# Designing a minibinder against an Arenibacter response regulator receiver domain

The target is a response regulator receiver domain-containing protein from Arenibacter.

Target sequence: MKLEALIVDDDPIFVMIAKRIIVSAGFHTSPLTFANGELALEHLLKKSDPETHYAIFLDINMPIMNGWEFLDAIHLNSIESKTHVFMITSSCSSVDKAKSAQYPNVLKYFEKPITRQDILGLKEMDFLKQGI

Starting binder sequence: SELEALMARSLRKAGPGRLELAILIEQLRDPEFREELKQELKRMHRDFARRMARKRGKEDFTEEEEEGHLEDYEEWIREKYGDEAEVLLAIHAM

This is the structural model for those sequences.
Amino acid sequence: MKLEALIVDDDPIFVMIAKRIIVSAGFHTSPLTFANGELALEHLLKKSDPETHYAIFLDINMPIMNGWEFLDAIHLNSIESKTHVFMITSSCSSVDKAKSAQYPNVLKYFEKPITRQDILGLKEMDFLKQGI
Amino acid sequence: SELEALMARSLRKAGPGRLELAILIEQLRDPEFREELKQELKRMHRDFARRMARKRGKEDFTEEEEEGHLEDYEEWIREKYGDEAEVLLAIHAM
């Protein structure tokens, strides 16, 4: 089992800080970053290794392909089982939270900012402990 | 330092519960991150200036044009980043 970490967010300042927190908390050593869902999807679709799984820190509001469109594209391309999504958004509405629950690969829904404590909590998740 | 005084003033102005600003300020204790952030803010400025010039039909850009639109860029940063903006703009100006 190989794990890649992706940060998908159009805010370069948030991405720089999130990457540092993810690395310093020991979640992953080298997260990849994408400014929109289309770039992230392109990366996912070029990878054909069945043993690679993805931890994806996903913003909702992005240009070109937003977070919802990205999640829909993952479903349409049948790669949901390889993707483990943590939504991180400045738009924390009850409607959006309920919508995120409709996606089986969305494991967490956080309001920005992401903290070290948030990342430490993610390290306890089952798919990481079993070496998925 | 002048940056440290600004960071302290910004925290006092924003008040308790401004976690985003506090996290930014904590990260800025690392000089390597300060330099990385400065370079990113300069890249963002060049991209902003290129977008503004493209709206006027230009395709080729001089170094002066890539550093243009400073006042508009600063206003865009203030609108986008709120309480963090003055700290970010101070880093950009370094």
């Amino acid at each position: 089992m190989k794990l890649e970490a992706l940060i998908v967010d159009d805010d370069p300042i948030f991405v720089m800080i999130a990457k540092r927190i993810i690395v310093s908390a020991g979640f992953h050593t080298s997260p990849l970053t994408f400014a929109n869902g289309e770039l992230a999807l392109e990366h996912l679709l070029k990878k054909s290794d069945p043993e690679t799984h993805y931890a994806i820190f996903l913003d909702i509001n992005m240009p070109i392909m937003n977070g919802w469109e990205f999640l829909d594209a993952i479903h349409l391309n049948s790669i949901e089982s390889k993707t483990h999504v943590f939504m991180i958004t400045s738009s924390c509405s009850s409607v959006d939270k309920a919508k995120s629950a409709q996606y089986p690969n969305v494991l967490k829904y956080f309001e920005k900012p992401i903290t070290r404590q948030d990342i430490l909590g993610l390290k306890e998740m089952d798919f990481l402990k079993q070496g998925i | 330092s002048e940056l440290e005084a600004l960071m302290a003033r910004s925290l006092r102005k924003a008040g308790p519960g401004r976690l985003e600003l506090a996290i930014l300020i904590e990260q800025l204790r690392d000089p390597e991150f300060r330099e990385e952030l400065k370079q990113e803010l300069k890249r963002m400025h060049r991209d902003f200036a290129r977008r503004m010039a493209r709206k006027r039909g230009k395709e080729d850009f001089t170094e002066e044009e890539e550093e243009g639109h400073l006042e508009d860029y600063e206003e865009w940063i203030r609108e986008k980043y709120g309480d963090e903006a003055e700290v970010l703009l101070a880093i950009h100006a370094m």

The structures here are computed rather than measured, so every effect on binding is a prediction.

Round 1. F33I, E36F and L37F change helix 3 of the starting binder, our first reference, and the predicted effect is strongly negative. In the reference, binder Phe33 rests against target Met16 and Arg20, Glu36 grazes Met16, and Leu37 lies against target Ile13 and Met16. The variant has no reliable binding pose. Reshaping so much of the surface facing Met16 may spoil the fit, but no single replacement can be blamed.

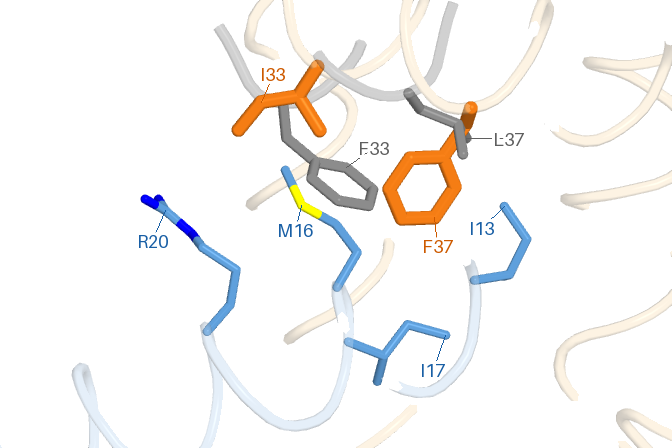
L37F and F33I near target Ile13, Met16, Ile17 and Arg20, with old side chains in gray, new ones in orange and target residues in blue. In every panel, a dashed line is a polar contact in that particular model; the discussion ignores those that don't recur across predictions.

Round 2. Y73F removes a hydroxyl group from binder helix 5, and the predicted effect is neutral. Neither ring makes lasting contact with the target, so the hydroxyl appears dispensable. Binder Phe33 picks up a contact with target Ile17, without evident benefit. The reference stays.

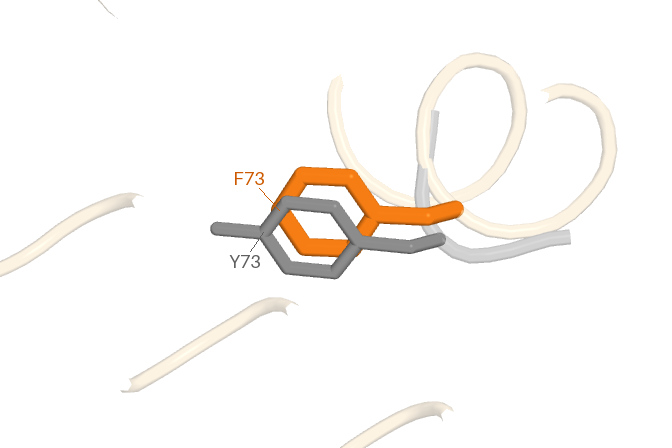
Y73F, with no target residue near enough to draw.

Round 3. With K58R and F61H in a loop and E84Q in helix 6, the design is expected to be a stronger binder. None of these positions holds a contact with the target before or after, so contacts do not explain the gain. Removing a negative charge or making the loop more polar could help indirectly, but the contributions cannot be separated. All three replacements enter the new reference.

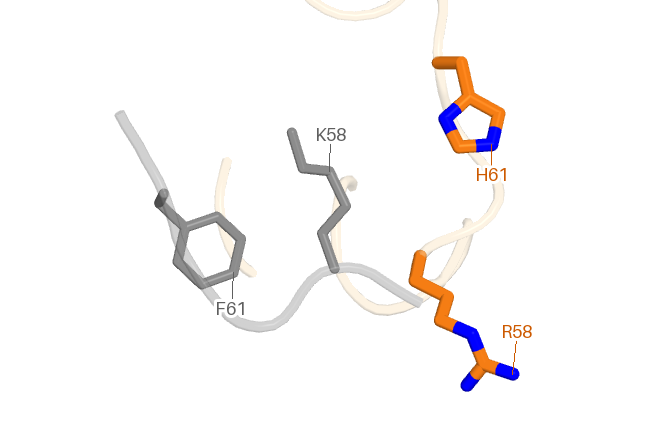
K58R and F61H, with the old binder laid onto the new pose and no target residue within drawing range.

Round 4. I23F, Q27W and E40V together have a strongly negative predicted effect. Binder residue 23 moves from target Pro113 to Ile17. Gln27 donated or accepted a hydrogen bond with target Arg20, whereas Trp27 simply leans on Arg20 and Ile21. Val40 keeps Glu40's contact with target Pro12 but trades Met16 for Ile13.

The whole binder shifts. Its Leu21 reaches Ile13, and its Glu36 gains Met16 and a salt bridge to Arg20. Meanwhile, its Leu19, Glu20 and Leu24 lose target Thr115, Pro113 and Ile17, respectively. The larger rings may push helix 2 out of place, and the new contacts apparently do not compensate. We keep the reference.

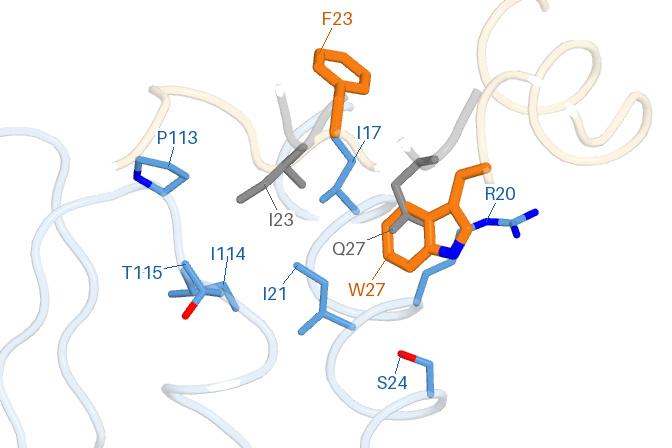
Q27W and I23F with target Ile17, Arg20, Ile21 and Pro113 among the surrounding residues.

Round 5. Y81P, in helix 5, gives what is expected to be a weaker binder. Binder Tyr81 hydrogen-bonds to target Asp11 and lies against both Asp11 and Ile13, a double role suited to a ring carrying a hydroxyl. Proline retains none of these contacts and may also disturb the helix. Tyr81 stays.

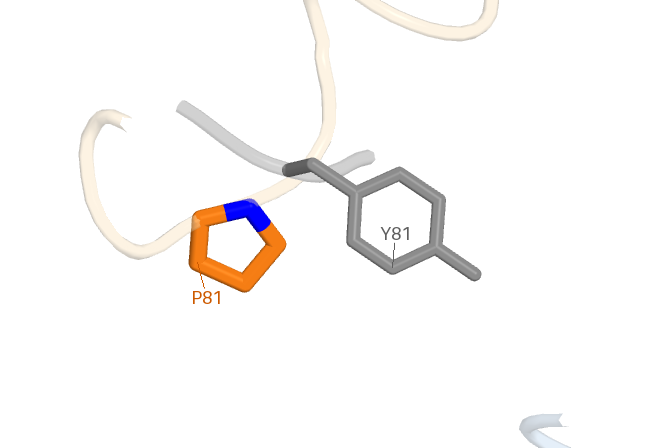
Y81P, with the old binder superposed on the new pose and no target residue close enough to show.

Round 6. For L19Q, E40W and R43Y, the predicted effect is sharply negative. In the reference, binder Leu19 contacts target Pro113 and Thr115, Glu40 covers Pro12 and Met16, and Arg43 just brushes Pro12. No dependable pose emerges afterward. A more polar residue 19 and crowding near Pro12 are both plausible causes, and the set is dropped.

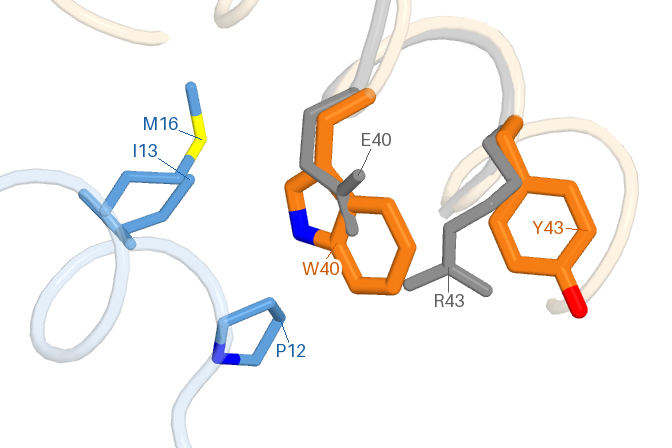
E40W and R43Y beside target Pro12, Ile13 and Met16, with the variant laid onto the earlier design's pose.

Round 7. The variant carrying E36D, L37S and Y81I is expected to be a much weaker binder. Asp36 loses Glu36's faint contact with target Met16. Ser37 only skims Met16, where leucine engaged both it and Ile13. Ile81 still meets target Ile13 but cannot make tyrosine's hydrogen bond to Asp11.

In the shifted pose, binder Ile23 and Leu24 gain target Ile17 and Ile13, respectively, but binder Glu20 approaches the similarly charged target Asp11. The binder also loses Gln27's hydrogen bond to Arg20, Leu19's contact with Thr115 and Glu40's with Pro12. Reduced nonpolar coverage and lost hydrogen bonds probably both count. The reference stands.

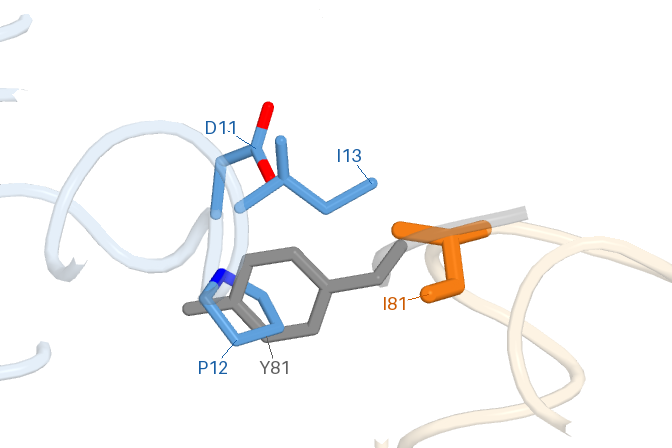
Y81I near target Asp11, Pro12 and Ile13, with the old binder laid onto the new pose.

Round 8. Combining Q27R, L37F and Y81E has a large negative predicted effect. The variant yields no trustworthy pose, so we reason from the old contacts. Arg27 would bring a positive charge to target Arg20, and Glu81 a negative charge to target Asp11, each displacing a neutral hydrogen-bond partner. Phe37 may also fit poorly against Ile13 and Met16. None is kept.

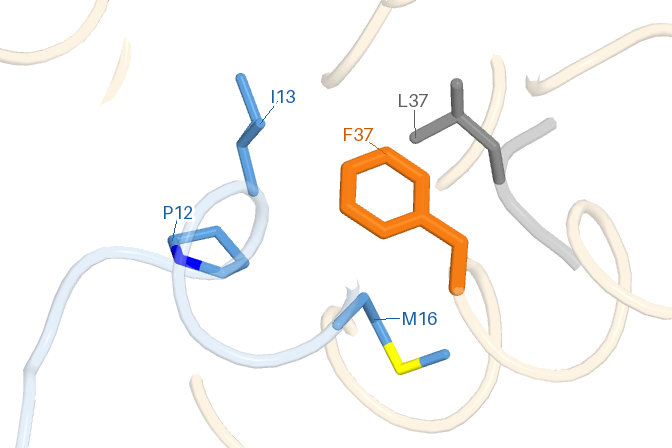
L37F alongside target Pro12, Ile13 and Met16.

Round 9. L41K, alone in helix 3, is expected to produce a far weaker binder. Binder Leu41 sits against target Ile13, and with lysine there the complex has no reliable pose. Burying a charge against a hydrocarbon side chain is costly, which suggests that this position needs to be nonpolar. Leu41 remains.

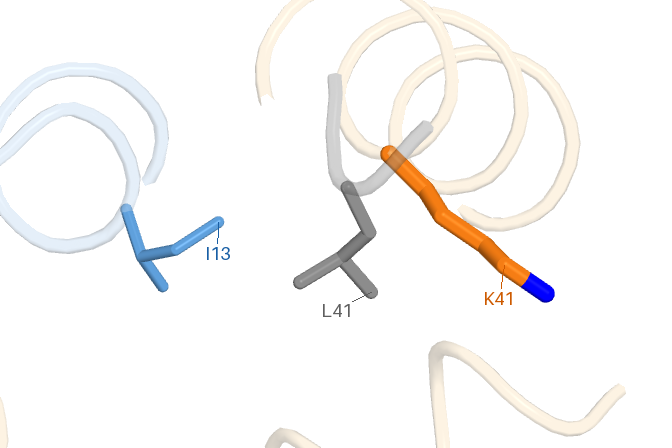
L41K next to target Ile13.

Round 10. When E20D, F33W and K80V are made together, the predicted effect is strongly negative. Binder Asp20 still touches target Pro113, Trp33 meets the same Met16, Ile17 and Arg20 as Phe33, and position 80 stays clear of the target. Binder Gln27 now rests against Arg20, and its hydrogen bond switches from that residue to the backbone of Ile17. These modest differences do not readily explain so large a loss: keeping the same partners need not mean an equally good fit. The reference is unchanged.

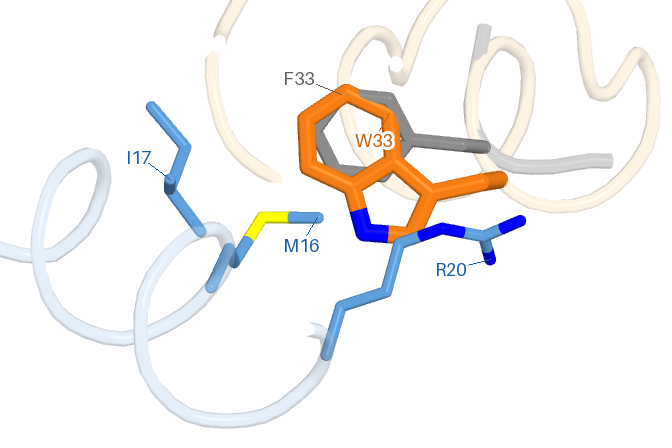
F33W with target Met16, Ile17 and Arg20.

Round 11. The predicted effect of E40P is negative. Binder Glu40 touches target Pro12 and Met16, presumably through the hydrocarbon part of its side chain, while proline reaches only Met16. Binder Asp30 also stops packing against target Arg20. Shorter reach or distortion of helix 3 could be responsible, and Glu40 is retained.

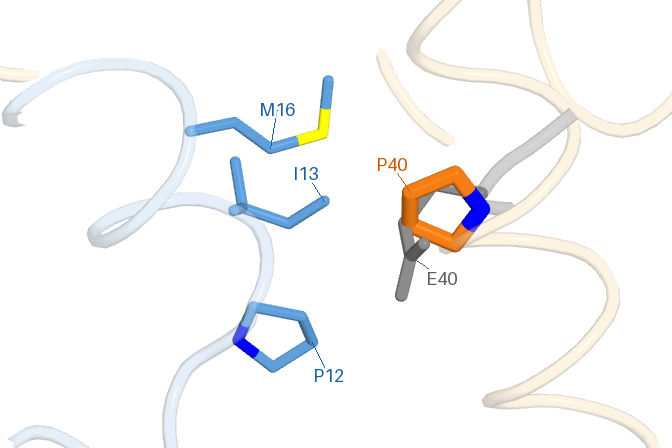
E40P near target Pro12, Ile13 and Met16.

Round 12. L24Y, E40Y and L41R make a design expected to be a much weaker binder. The original side chains cover target Ile17 (Leu24), Pro12 and Met16 (Glu40), and Ile13 (Leu41), but the variant cannot be placed with confidence. Arg41 puts a charge where lysine fared badly in round 9, although the bulky tyrosines may contribute too. All three are discarded.

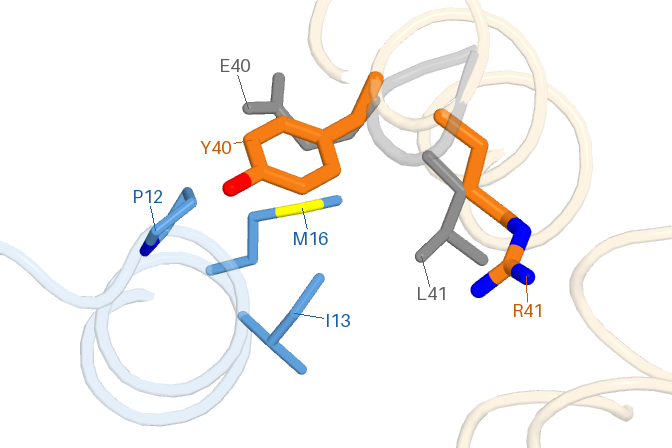
E40Y and L41R by target Pro12, Ile13 and Met16, with the variant superposed on the earlier design's pose.

Round 13. E59P leaves predicted binding essentially unchanged. This binder loop position has no persistent target contact with either residue. Loops often accommodate proline more easily than helices do, which may be why it is tolerated. With no gain, the reference stays.

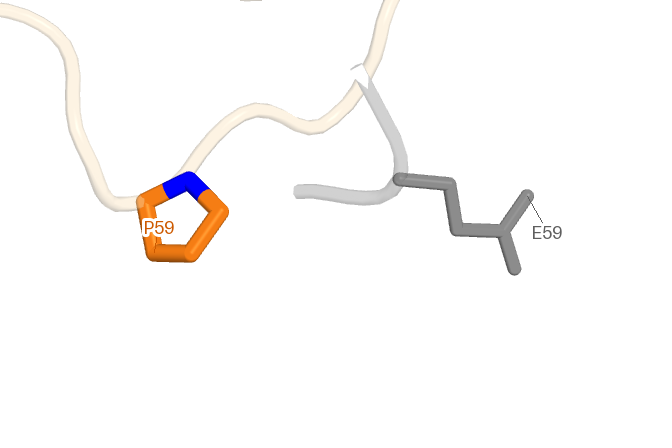
E59P, with the old binder laid onto the new pose and no target residue near enough to appear.

Round 14. For L24K in helix 2, the predicted effect is strongly negative. Binder Leu24 lies against target Ile17, whereas lysine makes no stable contact. Binder Leu19 loses target Pro113 and Thr115, and Glu20 also loses Pro113. New contacts from binder Leu21 to Ile13 and Ala22 to Pro113, plus a salt bridge from Glu36 to Arg20, do not offset this. Leu24 seems to seat the helix on a nonpolar surface, and it is kept.

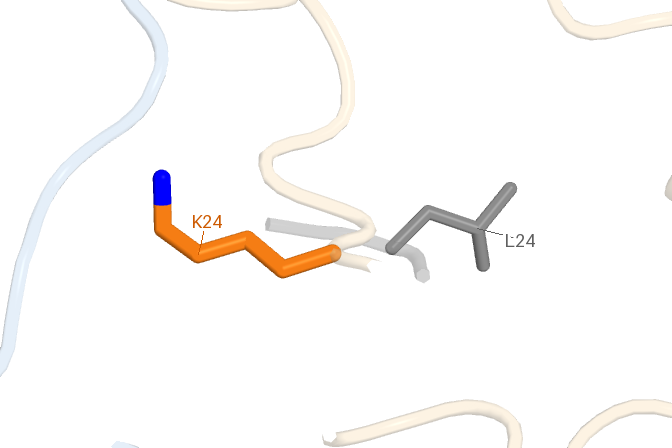
L24K, with the old binder superposed on the new pose and no target residue in drawing range.

Round 15. With L24I, E36P and L37E, the design is expected to be a far weaker binder. No convincing pose remains to replace the contacts of binder Leu24 with target Ile17, Glu36 with the edge of Met16, and Leu37 with Ile13 and Met16. Glu37 would bring charge to a nonpolar patch, Pro36 could bend helix 3, and Ile24 branches differently from leucine. Their effects cannot be untangled, and the reference holds.

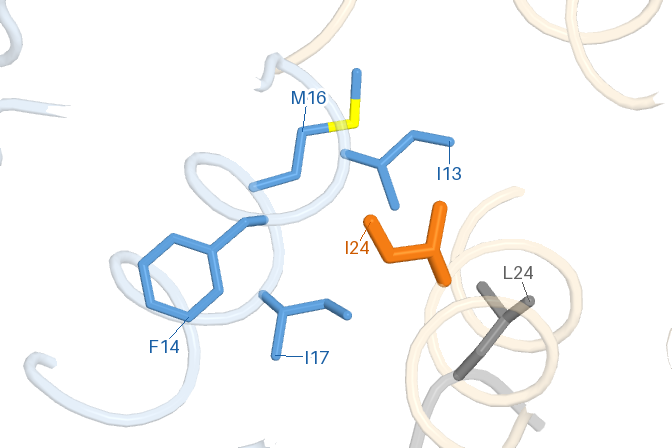
L24I with target Ile13, Phe14, Met16 and Ile17.

Round 16. R29K, in helix 2, has a positive predicted effect. Both side chains are positively charged, and neither maintains contact with the target. The only contact change is that binder Leu19 lets go of target Thr115, which does not account for the improvement. Lys29 joins the reference.

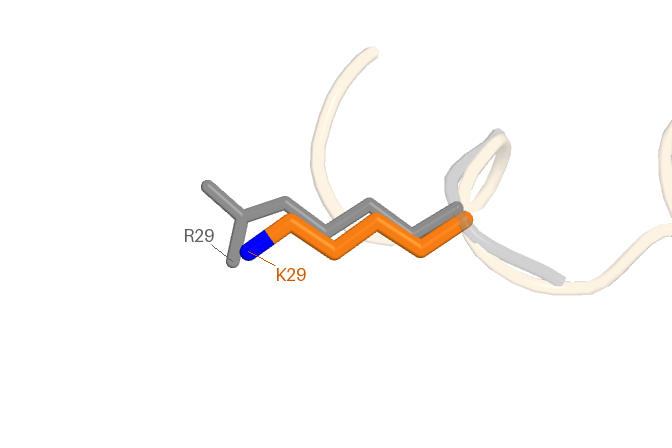
R29K, with no target residue close enough to draw.

This last reference is the best design overall. It carries R29K, K58R, F61H and E84Q, has a confidently modeled interface, and is expected to be a stronger binder than the start.

Final binder sequence: SELEALMARSLRKAGPGRLELAILIEQLKDPEFREELKQELKRMHRDFARRMARKRGREDHTEEEEEGHLEDYEEWIREKYGDQAEVLLAIHAM

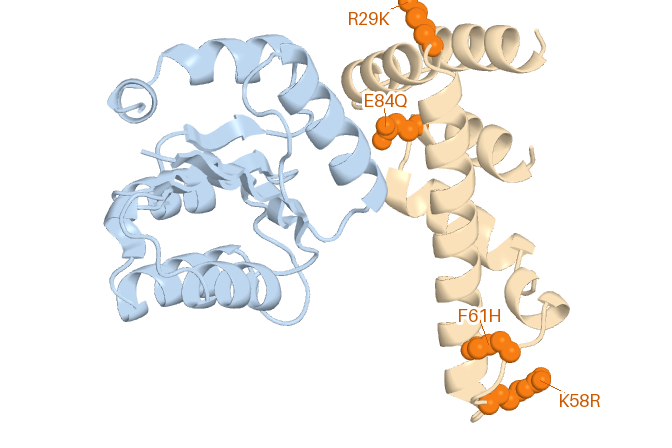
The final complex, with the target in pale blue, the binder in pale orange and side chains that differ from the start as orange spheres.

For this target, the predictions favor close nonpolar coverage of its Pro12, Ile13, Met16 and Ile17. Single replacements give the clearest support for binder Leu24 against Ile17 and Leu41 against Ile13, for Glu40's reach across Pro12 and Met16, and for Tyr81, which combines packing on Ile13 with a hydrogen bond to Asp11. Binder Phe33, Leu37 and Met44 complete this surface, while Leu19, Glu20 and Ile23 cover target Pro113. Target Arg20 takes polar partners: a hydrogen bond from binder Gln27 and a salt bridge from Asp30. These other positions are not tested singly, so their preferences are less certain.

The predictions disfavor positive charge at binder positions 24 and 41 and proline at 40 and 81. Combined replacements also suggest avoiding larger rings within the interface, polar residues at 37, and like charges facing target Asp11 or Arg20. What they favor is preserving the contacting side chains, since the predicted gains all come from positions with no lasting target contact.